Scientist: What sort of surface does this nanobody cover?

Colleague: A mostly helical face of a carrier domain-containing protein from Catenulispora, with a hydrophobic patch bordered by charged and polar residues. The structures, and every gain, loss or tie, are computed rather than measured.

Scientist: Here is the target: MPDVNVSVRTPAEDLTEPAALADRVAAVFGKRLDVPDYGPDDDFFGRGGSSFLAALCVADLKKAGLTLAIQDVFLAKTPRAVAERIAAPQKVR

And the starting nanobody, numbered sequentially rather than by an antibody scheme: QVQLQESGGGLVQAGGSLRLSCAASGTIFSINGMGWYRQAPGKEREFVAAITAFDITVYADSVKGRFTISRDNAKNTVYLQMNSLKPEDTAVYYCAVDQRPSPGSRPKLYWGQGTQVTVSS

Backbone model:
């Protein structure tokens, strides 16, 4: 086998990095929707999401230490936009 | 086929408590999450609470601190402990389950028939 000494590793995600956070959100969305190629710009509801699945995704992100309201999935719709909301939380409550 | 059997609804005075149960039975391969929705007369169904296979919980803001969701893995049963009930909590409460019915299948969302909760002032 060719020695492709590529950094093939299970990275410790830096979830303060917006791209890494978006990839983590996409992985969570893809797992719940059974969409293995879920991209950071895919609309959650356009790929078959529902309000209940959104709640389950919020719970999965909470398990990973990431705080998100269910409304943020409805408003942001994509992993990239969700990641932006997690990284810069709204002040108004 | 999956069957969802809700129970525990009824009439209660404001400030009182109720405990809802929902047992899932039938063709179940893996349960990914369970939860509760409710629908008041003339309103749309609204999210109440959910719990994942890892016991991570999510609540609607309107019930946070008053309601507690839990589950029993061995019985495929989800519970909703409802404390400090208000007339605004009056609704039909629906169980929801997300699960794979067989090893190669996609996850599907299943709903129960609902149980009435009426909170009198």
């Amino acid at each position: 086998m060719p020695d492709v000494n590529v950094s093939v590793r299970t990275p410790a995600e830096d979830l303060t990095e917006p791209a890494a956070l978006a990839d983590r959100v996409a992985a969570v969305f893809g797992k719940r929707l059974d969409v293995p190629d879920y991209g950071p710009d895919d609309d959650f509801f356009g790929r078959g999401g529902s309000s209940f699945l959104a709640a389950l995704c919020v719970a999965d992100l909470k398990k990973a230490g990431l705080t998100l309201a269910i409304q943020d999935v409805f408003l942001a719709k994509t992993p990239r936009a969700v990641a932006e909301r997690i990284a810069a939380p709204q002040k108004v409550r | 086929q999956v069957q969802l059997q809700e129970s525990g609804g009824g009439l209660v005075q404001a400030g009182g408590s109720l405990r809802l149960s929902c047992a899932a039975s039938g063709t179940i391969f893996s349960i990914n999450g369970m939860g509760w929705y409710r629908q008041a007369p003339g309103k749309e169904r609204e999210f109440v609470a959910a719990i994942t296979a890892f016991d991570i919980t999510v609540y609607a803001d309107s019930v946070k601190g008053r309601f507690t969701i839990s589950r029993d893995n061995a019985k495929n049963t989800v519970y909703l402990q409802m404390n400090s009930l208000k007339p605004e909590d009056t609704a039909v409460y629906y169980c929801a389950v997300d699960q794979r019915p067989s090893p190669g299948s996609r996850p599907k969302l299943y709903w129960g028939q609902g149980t009435q909760v009426t909170v009198s002032s």

Where do they meet?

Colleague: The nanobody's framework residues Tyr37 and Phe47 lie against target Ser51, Phe52, Ala55 and Ile70. CDR2 covers target Val58, Ala59, Lys62 and Lys63, while CDR3 reaches target Phe52, Leu56 and Asp34. Edits refer to nanobody positions.

Scientist: Take N32H+V58L. In CDR1, Asn32 makes a backbone hydrogen bond to target Arg32, and CDR2's Val58 rests on target Val58 and Ala59. What happens?

Colleague: The mutant ranks far worse than the starting design, our running best, and has no reliable placement on the target. Both side chains grow, so crowding is plausible, but neither edit can be singled out.

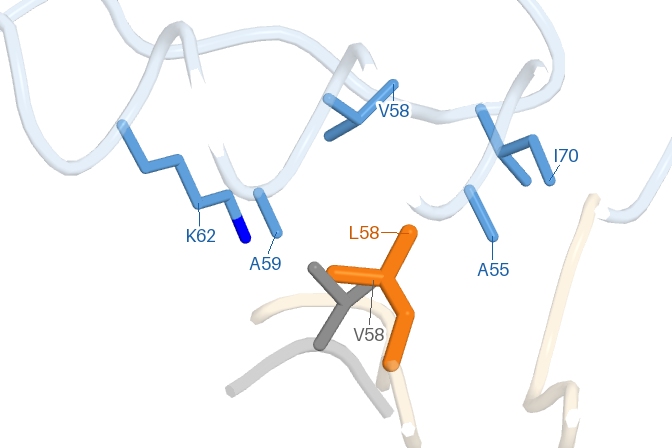
V58L near target Val58, Ala59 and Lys62, with the old side chain gray, the new one orange and target residues blue. The close-ups each come from a single predicted structure, whose polar contacts are dashed; the discussion ignores those that don't recur across predictions.

Scientist: What about G33R+T57P? CDR1's Gly33 grazes target Arg32, Phe52 and Leu56, and CDR2's Thr57 has a backbone hydrogen bond to target Lys62.

Colleague: Predicted affinity is far lower, and the binding geometry is uncertain. Arginine brings bulk and positive charge near another arginine, while proline removes a backbone NH. Either could be responsible.

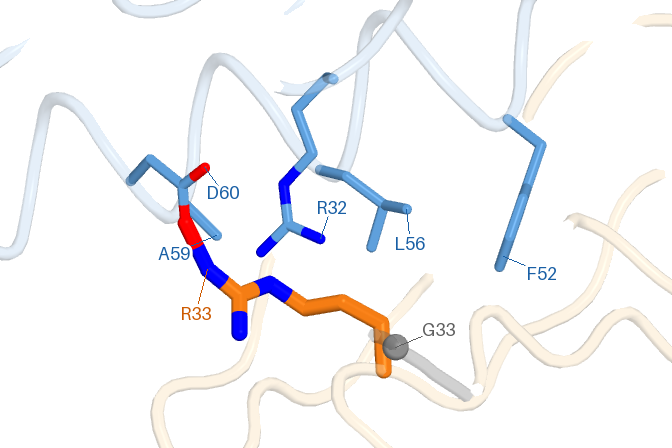
G33R beside target Arg32, Phe52 and Leu56.

Scientist: Leu109 in CDR3 sits against target Phe52. How does L109W do?

Colleague: It scores below the running best, without a dependable model of the complex. Tryptophan's double ring may be awkward to fit here.

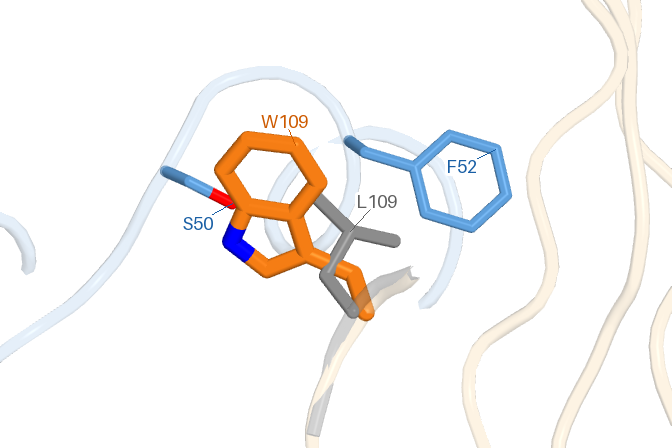
L109W, laid onto the earlier design's pose, with target Ser50 and Phe52.

Scientist: And T52P+D98N? CDR2's Thr52 brushes target Arg32, Leu56, Ala59 and Asp60, while CDR3's Asp98 leans on target Leu56.

Colleague: That pair ranks much worse, leaving no trustworthy contacts to inspect. Proline could distort CDR2, and asparagine removes a negative charge, but this mutant cannot separate the effects.

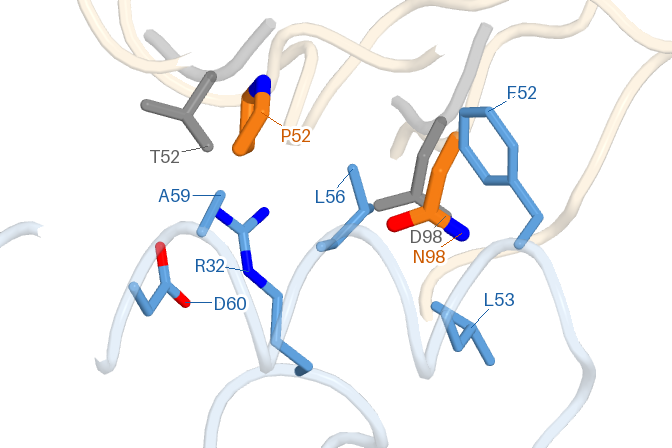
T52P+D98N with target Arg32, Phe52, Leu56 and Asp60.

Scientist: In G35R+I56L, CDR1's Gly35 only just reaches target Phe52, and CDR2's Ile56 contacts target Ala59, Lys62 and Lys63. What is the result?

Colleague: It scores far below the running best and finds no convincing orientation. I suspect arginine lacks room beside the target's ring, though the leucine may contribute.

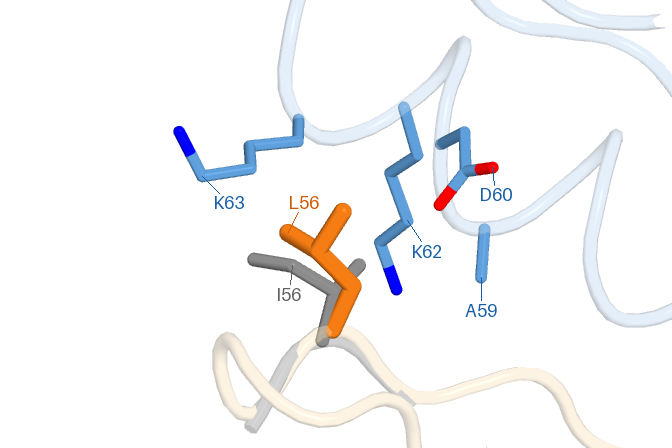
I56L, laid onto the earlier design's pose, near target Ala59, Lys62 and Lys63.

Scientist: CDR3's Pro107 rests against target Asp34. What does P107L give?

Colleague: Lower predicted affinity, with the placement in doubt. Proline restricts the backbone, so it may help hold this loop in shape.

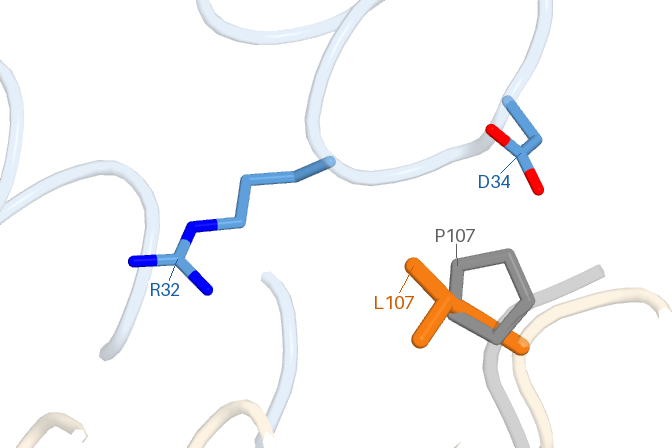
P107L near target Arg32 and Asp34.

Scientist: How about I51F? Ile51 in CDR2 hardly meets target Leu56.

Colleague: The mutant ranks far worse and yields no credible complex. So light a contact doesn't explain that. Position 51 usually faces into a nanobody, where a ring could disturb the packing beneath CDR2.

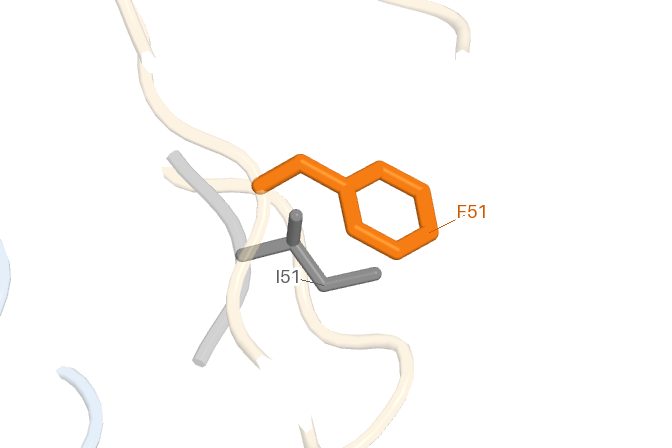
I51F, with no target residue close enough to be drawn.

Scientist: Suppose Leu109, against target Phe52, becomes tyrosine: L109Y.

Colleague: That scores above the starting design and becomes the running best. Tyr109 hydrogen-bonds to the backbone of target Arg32 and contacts target Leu53, while nanobody Trp111 now meets target Phe52. Given the tryptophan result, the gain probably reflects shape and a well-placed polar group more than size.

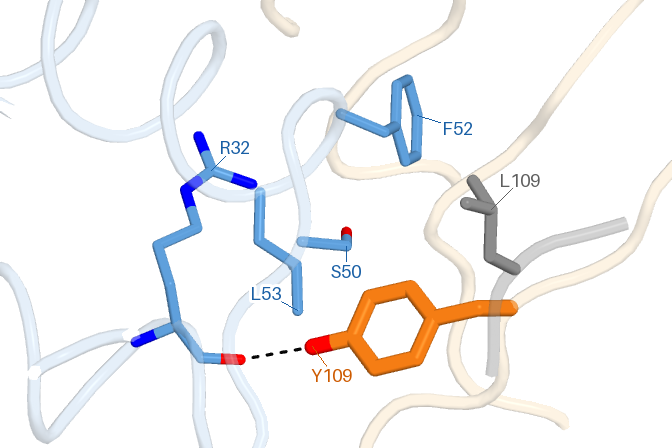
L109Y among target Arg32, Ser50, Phe52 and Leu53.

Scientist: With Tyr109 in place, CDR3's Arg106 lies against target Asp34 and forms a salt bridge with it. What of R106K?

Colleague: It ranks about level, so Arg106 stays. Lysine keeps the contact but loses the salt bridge, suggesting that this particular bridge adds little.

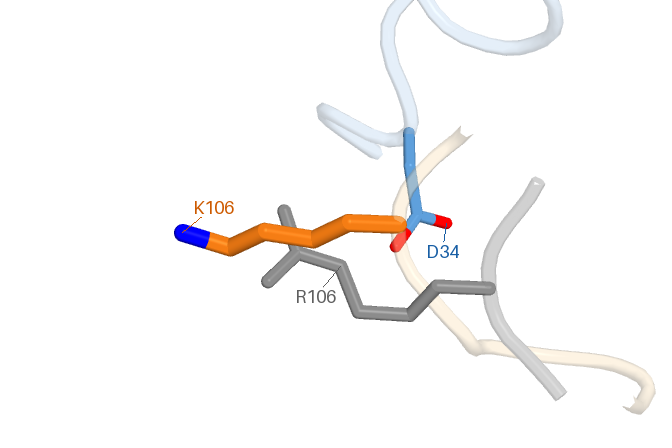
R106K beside target Asp34.

Scientist: And D98N alone? In the running best, Asp98 forms a salt bridge with target Arg32 and touches target Phe52 and Leu56.

Colleague: Predicted affinity is much lower, and no pose is well supported. Asparagine is nearly the same size but neutral, so this design seems to need negative charge near target Arg32.

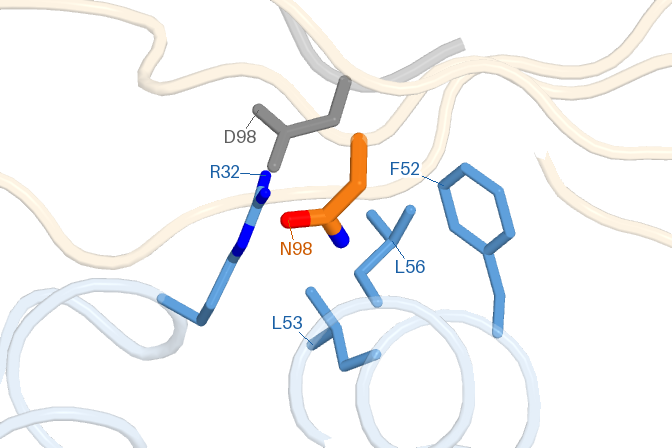
D98N, laid onto the earlier design's pose, with target Arg32, Phe52 and Leu56.

Scientist: Consider T52A+F54R in CDR2. Thr52 still skims the target around Leu56 and Asp60, and Phe54 lies along target Lys63.

Colleague: This one scores below the running best. Ala52 remains a marginal contact, while Arg54 puts positive charge near target Lys63. Tyr109 touches target Ser50 but loses its hydrogen bond, and Trp111 leaves target Phe52. Repulsion is a likely contributor, though the edits aren't separated.

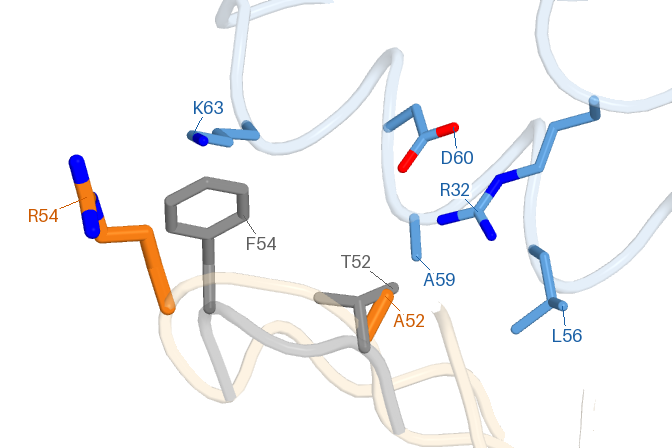
T52A+F54R with target Leu56, Ala59, Asp60 and Lys63.

Scientist: What about A50V+F54L? CDR2's Ala50 scarcely reaches target Ala55 and Leu56, and Phe54 is on target Lys63.

Colleague: It ranks better, and both edits join the running best. Val50 nestles against target Phe52, Ala55 and Leu56, and Leu54 keeps the lysine contact, although Trp111 loses target Phe52. Valine plausibly fills a hydrophobic gap, but the credit belongs to the pair.

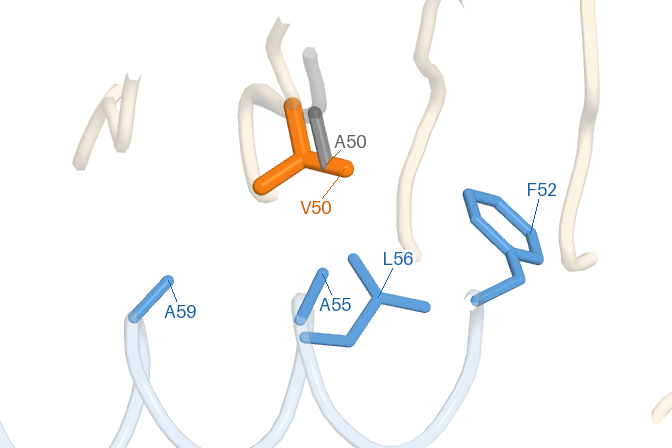
A50V facing target Phe52, Ala55 and Leu56.

Scientist: Val97 in CDR3 has only a glancing contact with target Phe52. How does V97P fare?

Colleague: It scores far below the running best, with the docking unresolved. Proline probably disrupts the strand leading into CDR3, since so slight a contact would hardly account for the drop.

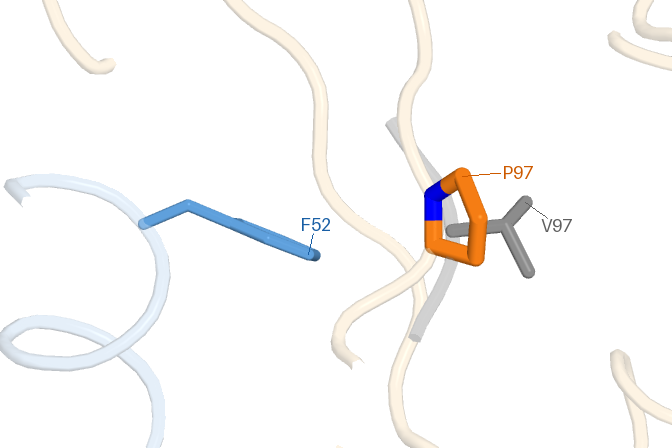
V97P, laid onto the earlier design's pose, near target Phe52.

Scientist: Its neighbour Ala96 sits against target Phe52. What does A96V do?

Colleague: Predicted affinity is higher, so Val96 is carried forward. It touches the same target residue, and its extra methyl groups likely fit more snugly against the ring.

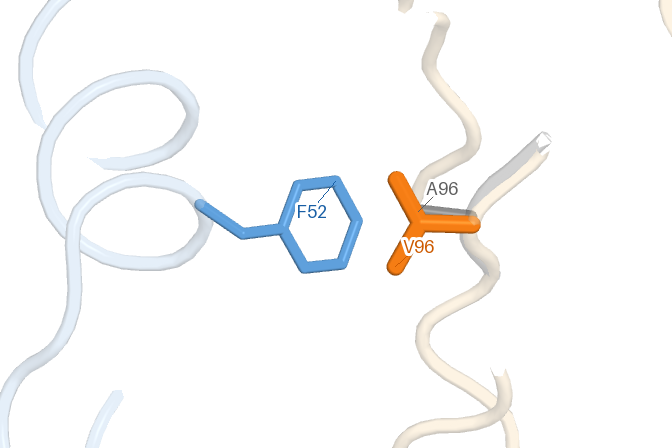
A96V beside target Phe52.

Scientist: And I51K+T57R? Ile51 lightly touches target Leu56, and Thr57 has its backbone hydrogen bond to target Lys62.

Colleague: The mutant ranks far worse, and its position on the target is unclear. Lys51 may bury a charge inside the nanobody, and Arg57 may repel the target's lysine. Either would fit.

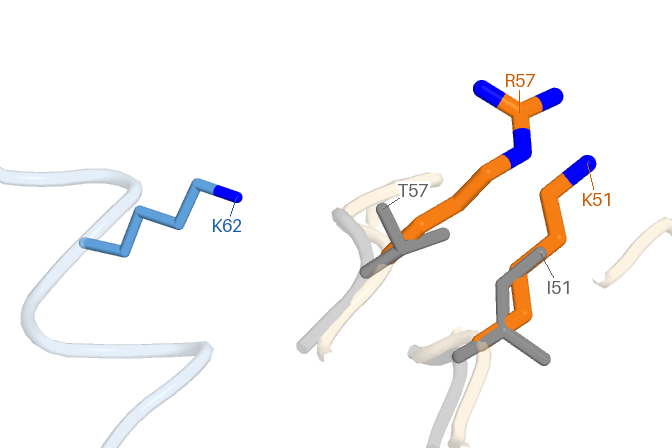
I51K+T57R, laid onto the earlier design's pose, with target Lys62.

Scientist: What about D98N+Y109D? Asp98 bridges to target Arg32 and touches target Phe52 and Leu56, while Tyr109 now rests on target Phe52 and Leu53.

Colleague: It scores above the running best, and both edits are kept. Asn98 loses the salt bridge but retains the other contacts. Asp109 hydrogen-bonds to target Ser50 and touches target Phe52, so this position again offers a polar partner. It may also replace the negative charge lost at 98, although it makes no bridge to target Arg32. The design has also gained Val50, Leu54 and Val96 since D98N was tried alone, so the reversal cannot be assigned to Asp109 with certainty.

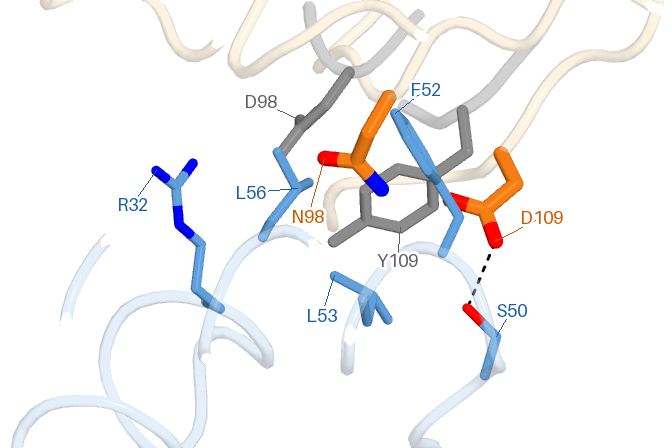
D98N+Y109D with target Arg32, Ser50, Phe52 and Leu56.

Scientist: Which design is best overall?

Colleague: That one, carrying A50V+F54L+A96V+D98N+Y109D. It ranks far better than the start, with a confidently predicted interface. Its sequence is: QVQLQESGGGLVQAGGSLRLSCAASGTIFSINGMGWYRQAPGKEREFVAVITALDITVYADSVKGRFTISRDNAKNTVYLQMNSLKPEDTAVYYCVVNQRPSPGSRPKDYWGQGTQVTVSS

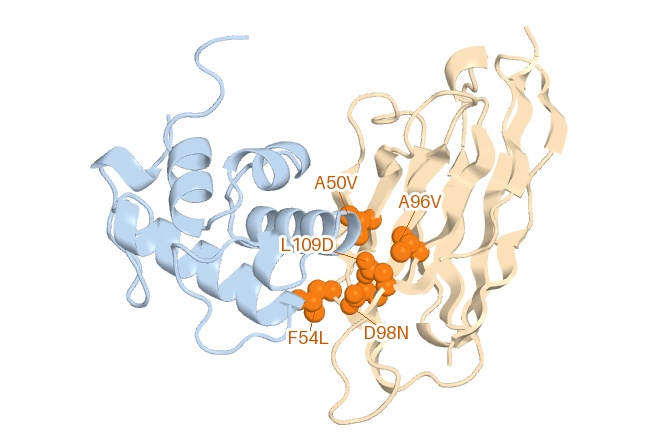
The final complex, with the target pale blue, the nanobody pale orange and side chains that differ from the start as orange spheres.

Scientist: So what does this target want from a binder?

Colleague: The predictions favor close packing around target Phe52, Ala55 and Leu56, with compact hydrophobic side chains such as valine at nanobody positions 50 and 96. Nanobody Tyr37 hydrogen-bonds at target Ser51 and Phe52, and Phe47 covers target Ala55 and Ile70, though neither was varied. Along the helix to target Lys63, the best design uses hydrophobic Leu54, Ile56 and Val58.

At the edges, the predictions favor a hydrogen-bonding side chain that fits at nanobody position 109, and a negative charge at either 98 or 109. Nanobody Asn32 and Thr57 keep their backbone hydrogen bonds to target Arg32 and Lys62, while Arg100 and Pro107 meet target Asp34.

They disfavor proline at 97, leucine at 107, tryptophan at 109, phenylalanine at 51, and neutralizing 98 on its own. Prolines in CDR2, arginines replacing the CDR1 glycines, and positive charges near the target's lysines also look best avoided, though that evidence comes only from paired edits.